Designing an antibody against a putative Se/S carrier protein

The starting design is an antibody Fv, with heavy (HC) and light (LC) variable domains, modelled against the putative Se/S carrier protein-like domain-containing protein from Thermodesulfatator. All structures and binding effects here are inferred by computation rather than observed in experiments.

Target: MKVILLFPSIHYVLKAEKILKKEGVNLDLVPVPKEISSDCGMALEIKKDDLPLALKTLASKNLKPSSCQEKTPQGYQEVIL

Starting design: VH: EVQLVESGGVLVKPGGSLKLSCAASGFDLNDYFISWVRQTPEKRLEWVATIFARVNVTYYTDDVKGRFTVSRDNARNNLFLQMSHLRSEDTGIYYCSRATDELALDFWGRGTTLTVSS VL: DIQMTQSPTSLSVSVGETVTITCRISENTENFVAWYQQKEGKSPQLLVYAADNLEDGVPSRFSGSGSGTQYSLKINSLQSEDFGNYYCQHYLNFPATFGGGTKVEIK

Predicted starting complex, target first:
């Protein structure tokens, strides 16, 4: 199961990527799915099981995703933590 | 050594089509954001498009959306700017440039000149 | 789109003078502002990124400053090789727009 982390700008996506890679979180840079936004953008994809560590690690650097989305058979749904 | 070389600029009539090339050496295009920037005859710089090929994400300025497409040669370290429905205001020198980790443009090619005129 | 107003449009100055070019921006760009130099017949070259970081190889007589909606490029003790056009750019988000340019001519 994978989740998509969205951020306010591309700069925050890239910063979050560096931070999470240093912590050893497996991640991918992905385009924002069209179901979430019609505009072209980037987001981070991680395993759902890594979400608590990812959020804690980002928070220690004063970063917070603007949204966290999980892919389901019905589309993307926001994950509330 | 980092190099970017643009080519393909010529005179084209309004409504025409053209493909510009950007050949990169000394680095892998897939690892960087690459931008197309054009310079008008009045010397203004206008951002046209940016691609991050590894993620297949491309951004375009509004006035070129639907007319311009950035693509990549899978076999080579090349990018292309496919242009259609060209207008006189598309006239200029077209640069490809590489973004830093901060997304500023740290390397620029020499440019290739496109003229759109009757 | 974020609007960028660069001033002055042109300068005529002597070698050894100090020059300041200003870029006013319609929104807070969080210091994601770059400055470029373009010499006659050449492509632009990056001078400053992230408002105040000097690109490697750029002489220390160049400096960037500013925050929020106003940023400046300063050239201390201008040299003969510094004439040309100078451009600011924001890159907070796309579209990553440029200022209108400043032509610096040696008097």
């Amino acid at each position: 199961m994978k989740v998509i982390l969205l951020f306010p700008s591309i700069h925050y996506v890239l910063k979050a990527e560096k931070i999470l890679k240093k912590e050893g979180v497996n991640l991918d840079l992905v385009p924002v799915p069209k179901e979430i936004s019609s505009d072209c953008g980037m987001a981070l994809e991680i395993k759902k099981d890594d979400l608590p560590l990812a959020l804690k690690t980002l928070a220690s650097k004063n970063l917070k995703p603007s949204s966290c989305q999980e892919k389901t058979p019905q589309g993307y749904q926001e994950v509330i933590l | 050594e980092v190099q970017l070389v643009e080519s393909g600029g010529v005179l084209v009539k309004p409504g025409g089509s053209l493909k510009l090339s950007c050949a990169a050496s000394g680095f892998d295009l897939n690892d960087y954001f690459i931008s197309w920037v054009r310079q008008t005859p009045e010397k203004r710089l206008e951002w046209v498009a940016t691609i991050f090929a590894r993620v297949n994400v491309t951004y375009y300025t509004d006035d070129v959306k639907g007319r311009f497409t950035v693509s990549r040669d899978n076999a080579r370290n090349n990018l292309f700017l496919q242009m259609s429905h060209l207008r006189s205001e598309d006239t200029g020198i077209y640069y490809c440039s590489r973004a830093t980790d901060e997304l500023a443009l740290d390397f620029w090619g020499r440019g290739t000149t496109l003229t759109v005129s009757s | 789109d974020i609007q960028m107003t660069q001033s002055p449009t042109s300068l005529s100055v002597s070698v050894g003078e100090t020059v300041t070019i200003t870029c006013r921006i319609s929104e807070n760009t969080e210091n994601f502002v770059a400055w470029y130099q373009q010499k006659e017949g050449k492509s632009p070259q990056l001078l400053v990124y992230a408002a105040d970081n000097l690109e490697d190889g750029v002489p220390s007589r160049f400096s960037g400053s500013g925050s929020g909606t106003q940023y400046s490029l300063k050239i201390n003790s201008l040299q003969s090789e510094d004439f040309g056009n100078y451009y600011c750019q924001h890159y907070l988000n796309f579209p990553a727009t440029f200022g209108g340019g400043t032509k610096v001519e040696i008097k």

Numbering runs sequentially along each chain, not by an antibody scheme. Binder residues carry HC or LC, and unprefixed residues belong to the target.

HC F33 in CDR-H1 rests on L14 and M42. In CDR-H2, HC F52, HC V55, HC V57 and HC Y59 together cover I10, strand residues L29, V30, P31 and M42, and loop residues C40 and G41. HC L103 in CDR-H3 meets the helical residues I10, H11 and L14. LC F32, LC Y91 and LC L92 gather around H11, while LC E30 hydrogen-bonds to Y12 and LC F94 touches I10. Each design is made from, and compared with, the best so far, called the parent.

1. Problem: HC F52 lies against M42. What does HC F52A, which removes its ring, do? Solution: Predicted binding is stronger, and this design becomes the parent. Alanine still reaches M42, and HC R54 gains contact with target L29, although HC Y59 leaves C40 and G41. The ring may have kept CDR-H2 from settling comfortably.

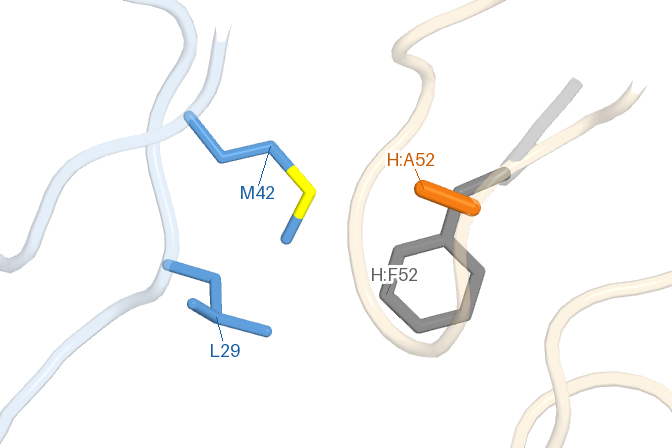
HC F52A near target L29 and M42, with the old side chain gray, the new one orange and target residues blue. These views use one predicted model apiece and draw its polar contacts as dashes; the text counts only contacts that most of the models share.

2. Problem: HC A53 only grazes target L29. How does HC A53W fare? Solution: The mutation is predicted to weaken binding and is dropped. Tryptophan finds no lasting contact, and HC V57 loses M42 while HC Y59 regains G41. The rigid bulk probably disturbs the loop for little return.

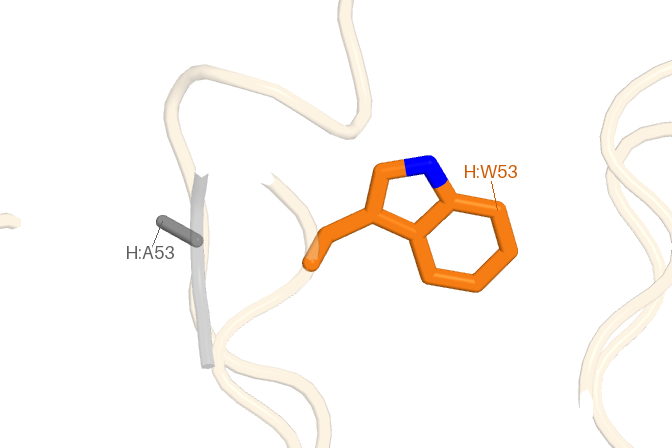
HC A53W, with no target residue near enough to draw.

3. Problem: In the parent, HC F33 touches I10, L14 and M42, and HC L103 touches I10, H11 and L14. What follows from HC F33L + HC L103P? Solution: Predicted binding is much weaker, so the parent stays. HC L33 misses M42, and HC P103 merely brushes H11. LC Y91 and LC L92 lose their backbone hydrogen bonds to H11, and new contacts with S9 and G41 apparently cannot compensate. This design alone cannot divide the blame between the mutations.

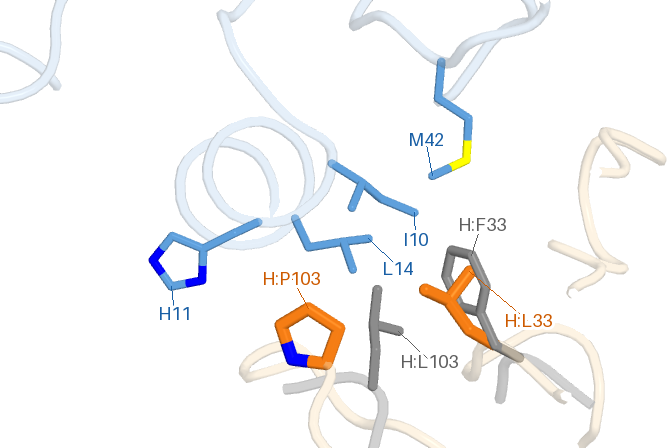
HC F33L + HC L103P with target I10, H11, L14 and M42.

4. Problem: LC F32 in CDR-L1 sets its ring against H11. What is the effect of LC F32P? Solution: It is predicted to weaken binding and is not kept. Proline makes no stable target contact. HC L103 and LC Y91 also lose hold of H11, though LC L92 now packs against it. Losing the ring, or constraining the backbone, probably loosens the pocket around this histidine.

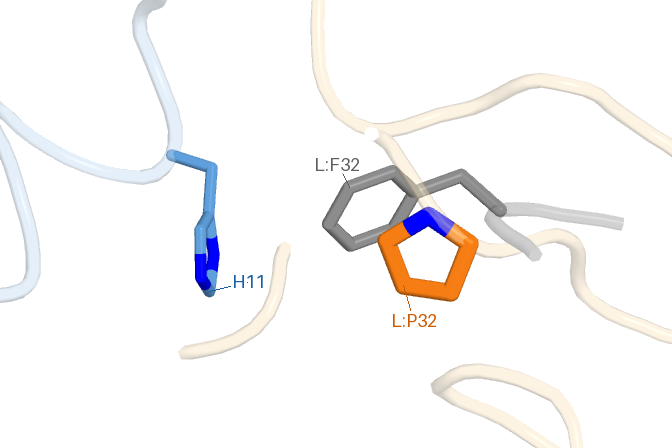
LC F32P with target H11.

5. Problem: HC A53 sits at the fringe of target L29. What happens with HC A53K? Solution: Predicted binding is stronger, making this the new parent. Lysine lies along target L29 and forms a salt bridge with E17, replacing one from HC R54. HC Y59 also gains a hydrogen bond to the C40 backbone. Unlike tryptophan, a flexible chain with a positive tip seems to suit both the nonpolar patch and the nearby acid.

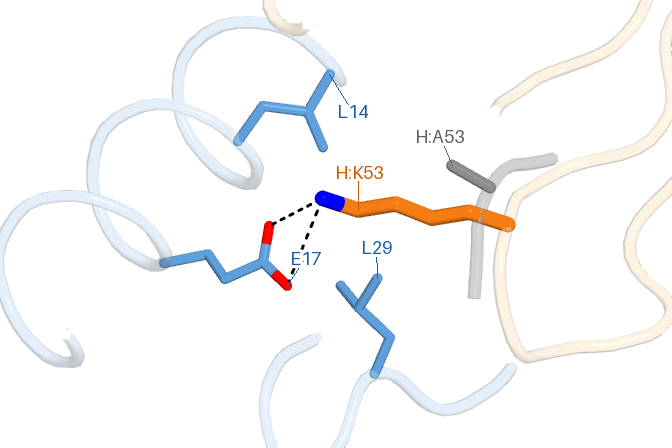
HC A53K with target L14, E17 and L29.

6. Problem: HC F33 spans I10, L14 and M42. How does HC F33V compare? Solution: Predicted binding is weaker, and phenylalanine stays. Valine only skims L14, HC V57 loses M42, and HC Y59 and LC L92 lose their hydrogen bonds. Gains elsewhere, including a salt bridge from HC D101 to K18, fall short. Valine is probably too small for this hydrophobic site.

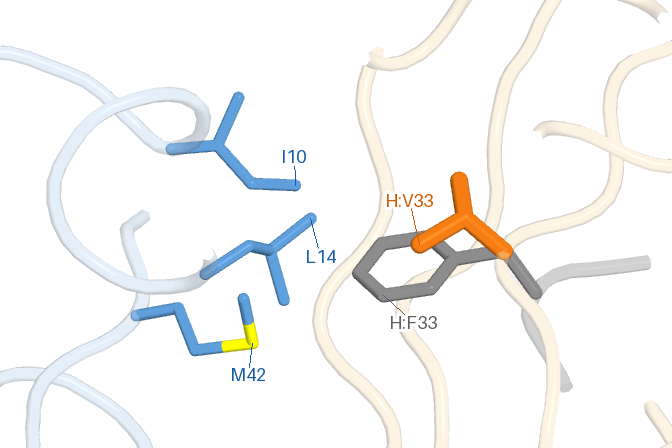
HC F33V with target I10, L14 and M42.

7. Problem: HC F33Y adds a hydroxyl to the ring that meets I10, L14 and M42. What results? Solution: The mutation is predicted to weaken binding greatly and is discarded. Tyrosine keeps I10 and L14, but both it and HC A52 lose M42, and HC V55 leaves V30 and P31. A polar tip is costly to bury and may push the neighbouring loop off the strands.

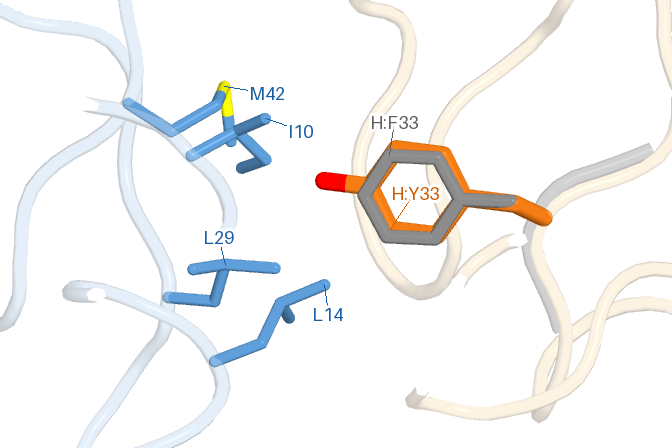
HC F33Y with target I10, L14, L29 and M42.

8. Problem: HC L103 nestles against I10, H11 and L14. What does HC L103N do? Solution: Predicted binding is far weaker, so leucine is retained. Asparagine scarcely reaches I10 and H11, and HC Y59 loses its bond to C40, although HC R54 pairs with E17 and LC F94 meets I10. The two side chains are similar in size, which suggests that this site needs a nonpolar surface.

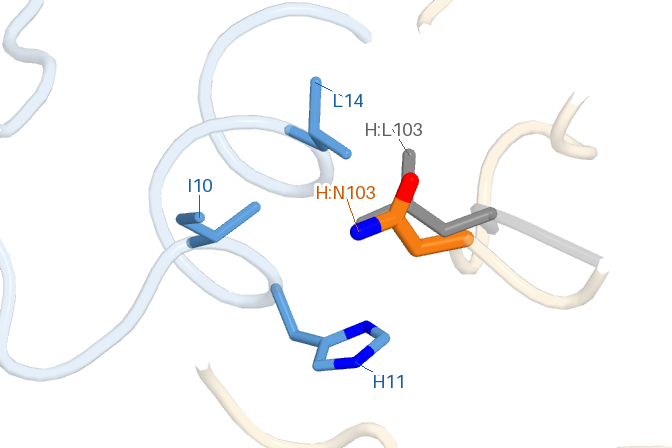
HC L103N with target I10, H11 and L14.

9. Problem: Neither HC D106 in CDR-H3 nor LC A96 in CDR-L3 consistently touches the target. What comes of HC D106V + LC A96S? Solution: Predicted binding is about the same, and the parent stands. Neither new residue engages the target, which probably explains why the changes in charge and polarity matter so little.

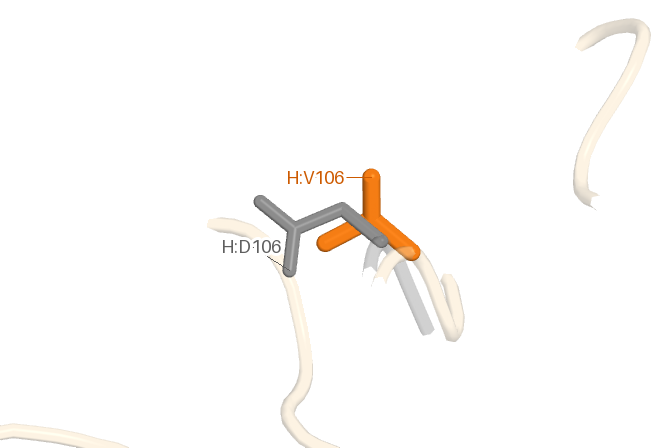
HC D106V, with no target residue close enough to show.

10. Problem: HC D101 in CDR-H3 lightly brushes L14. What if HC D101N removes its charge? Solution: Predicted binding hardly changes, and the mutation is not adopted. Asparagine makes only glancing contact with L14 and K18, so the negative charge appears to contribute little in this parent.

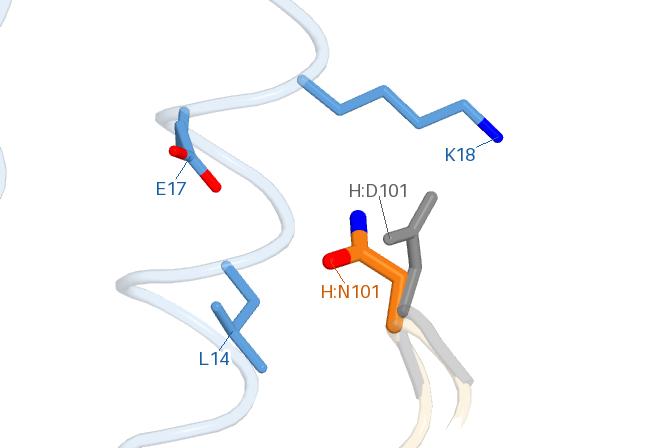
HC D101N with target L14, E17 and K18.

11. Problem: HC E102 in CDR-H3 has marginal contact with H11. How does HC E102F fare? Solution: It is predicted to weaken binding, so glutamate stays. The ring likewise only grazes H11, while LC F94 gains I10. These contacts do not explain the loss.

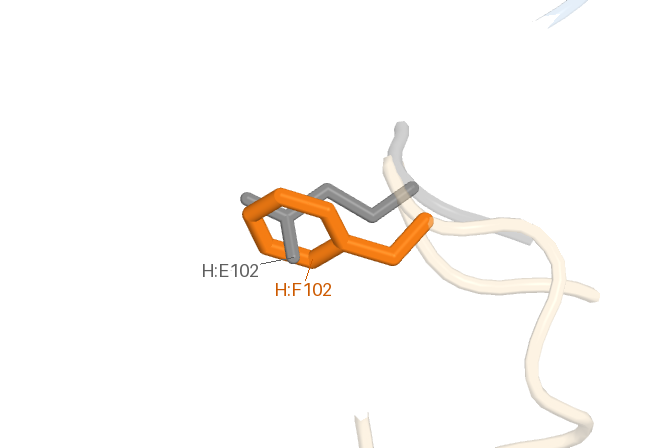
HC E102F, with no target residue within drawing distance.

12. Problem: HC D101 just reaches L14. What does the much larger side chain of HC D101W do? Solution: Predicted binding is weaker, and the parent is kept. Tryptophan merely skims L14 and K18, though LC F94 picks up I10. A bulky ring with little to bury against may be a poor match for this charged edge.

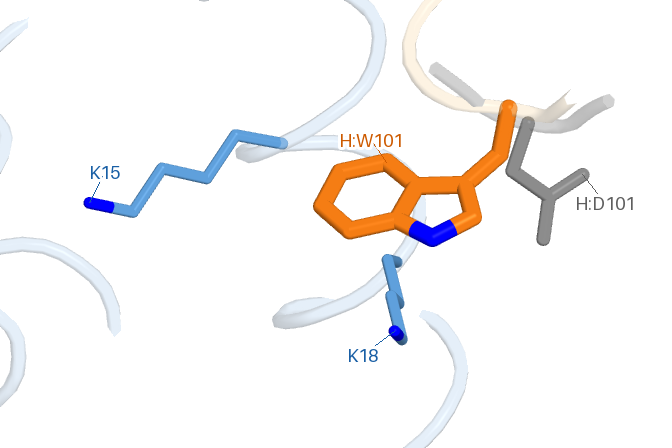
HC D101W with target K15 and K18.

13. Problem: HC F33 covers I10, L14 and M42. What does HC F33L do on its own? Solution: Predicted binding is much weaker, and the design is set aside. Leucine holds only L14. HC Y59 trades its C40 bond for contact with G41, and HC D101 pairs with K18. Hydrophobicity without the ring's shape seems insufficient, though the contacts leave unclear why leucine costs more than valine.

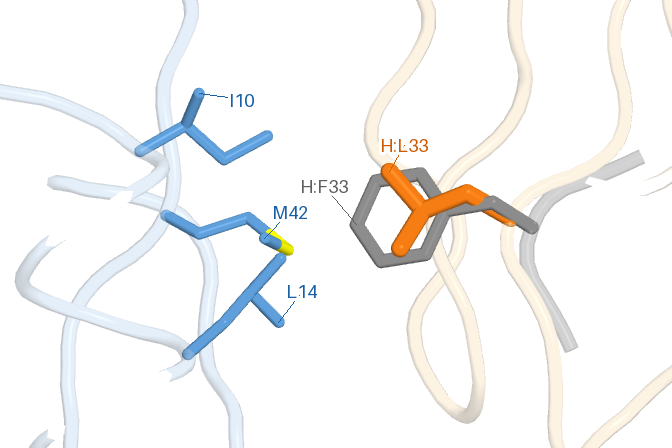
HC F33L with target I10, L14 and M42.

14. Problem: HC F33 contacts I10, L14 and M42, while LC Y91 in CDR-L3 both packs against H11 and hydrogen-bonds to it through its own backbone. What follows from HC F33Y + LC Y91H? Solution: The pair is predicted to weaken binding sharply and is dropped. HC Y33 misses M42, and LC H91 keeps the bond but not the packing. HC V55 shifts from V30 to M42, and HC Y59 loses its C40 bond. HC F33Y alone was very costly, so the effect of LC Y91H remains uncertain.

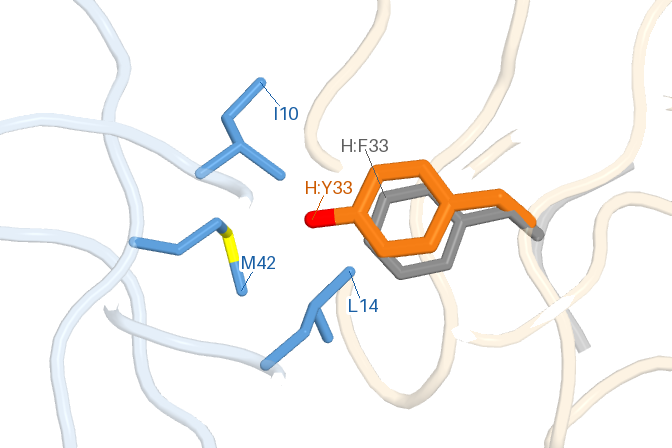
HC F33Y with target I10, L14 and M42.

15. Problem: HC L29 in CDR-H1 has no regular target contact, and LC F32 leans on H11. What is the effect of HC L29I + LC F32Y? Solution: Together they are predicted to strengthen binding, and both enter the parent. HC I29 stays out of the interface, and LC Y32 preserves the ring contact with H11 that proline lost. The unchanged contacts do not account for the gain, and neither mutation can be credited alone.

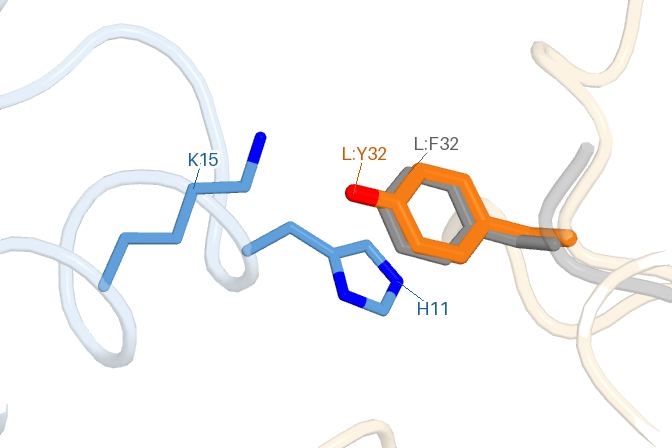
LC F32Y with target H11 and K15.

16. Problem: The backbone of LC L92 in CDR-L3 hydrogen-bonds to H11. What happens with LC L92S? Solution: Predicted binding stays about level, so the parent remains. Serine loses the bond and only brushes H11, while LC Y32 gains a hydrogen bond to K15. The two changes may offset each other.

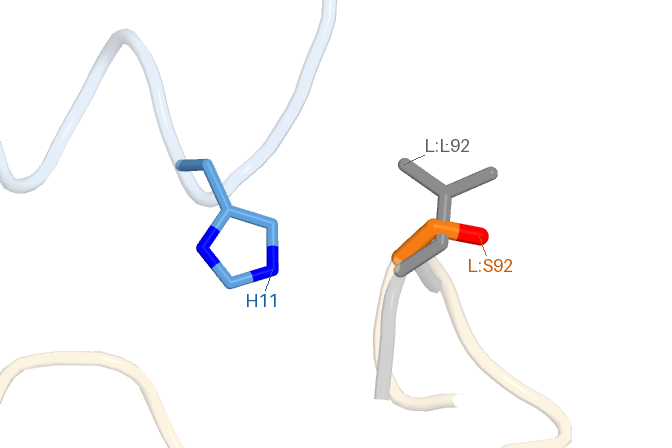
LC L92S with target H11.

17. Problem: In the current parent, HC D101 forms a salt bridge with K18. How does HC D101E compare? Solution: Predicted binding is essentially unchanged, and aspartate stays. Glutamate makes the same bridge, probably because the flexible lysine accommodates an acid one carbon longer.

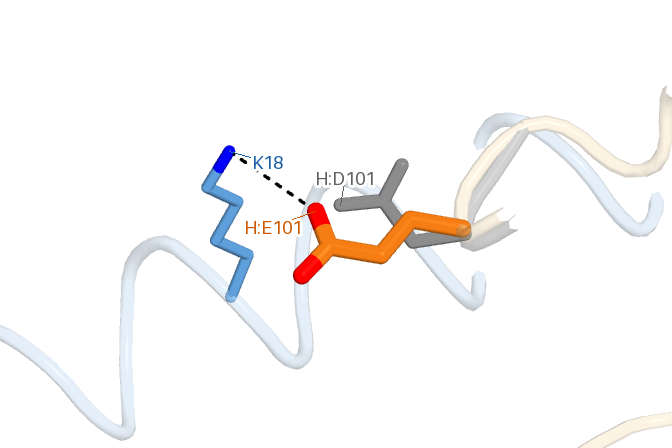
HC D101E with target K18.

18. Problem: LC L92A trims the residue whose backbone bonds to H11. What results? Solution: There is little change in predicted binding, and the parent is retained. Alanine lacks the bond and only grazes I10 and H11. With no compensating contact this time, both the leucine side chain and its backbone bond appear dispensable.

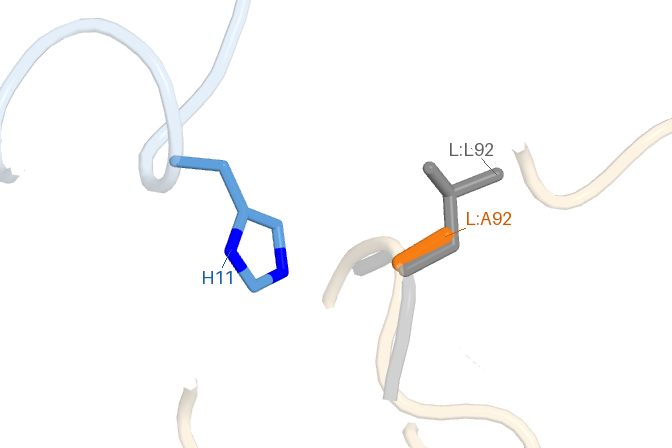
LC L92A with target H11.

The best overall is design 15, which carries HC L29I + HC F52A + HC A53K + LC F32Y. Its predicted binding is much stronger than that of the starting design, and its interface is modelled with confidence.

Final design: VH: EVQLVESGGVLVKPGGSLKLSCAASGFDINDYFISWVRQTPEKRLEWVATIAKRVNVTYYTDDVKGRFTVSRDNARNNLFLQMSHLRSEDTGIYYCSRATDELALDFWGRGTTLTVSS VL: DIQMTQSPTSLSVSVGETVTITCRISENTENYVAWYQQKEGKSPQLLVYAADNLEDGVPSRFSGSGSGTQYSLKINSLQSEDFGNYYCQHYLNFPATFGGGTKVEIK

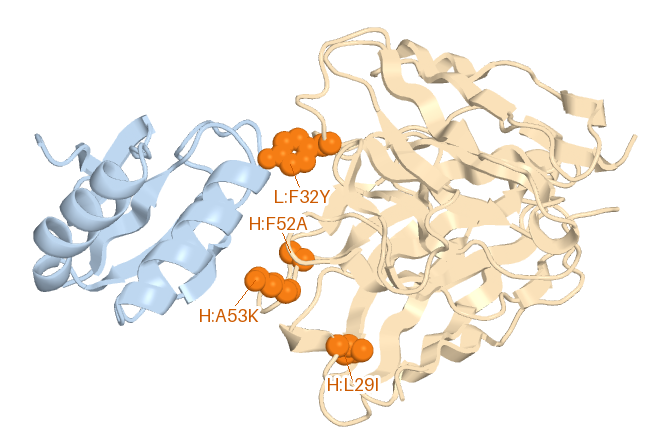
The whole final complex, with the target pale blue, the binder pale orange and side chains that differ from the start as orange spheres.

The predictions favor a closely fitted nonpolar centre over I10, L14 and M42, built from phenylalanine at HC 33 and leucine at HC 103. In CDR-H2 they favor a small residue at HC 52 and lysine at HC 53, which reaches both E17 and target L29. HC V55 and HC V57 cover the strands, and HC Y59 bonds to the C40 backbone. Around H11, the favored arrangement has an aromatic ring at LC 32, with LC Y91 supplying packing and a backbone hydrogen bond.

There is more freedom at LC 92, which accepts serine or alanine, and at HC 101, which accepts asparagine or glutamate. The predictions argue against shrinking the HC F33 side chain or adding a hydroxyl to it, making HC 103 polar, putting proline in the pocket around H11, and placing large aromatics at HC 53, HC 101 or HC 102, where they find little target surface to rest on.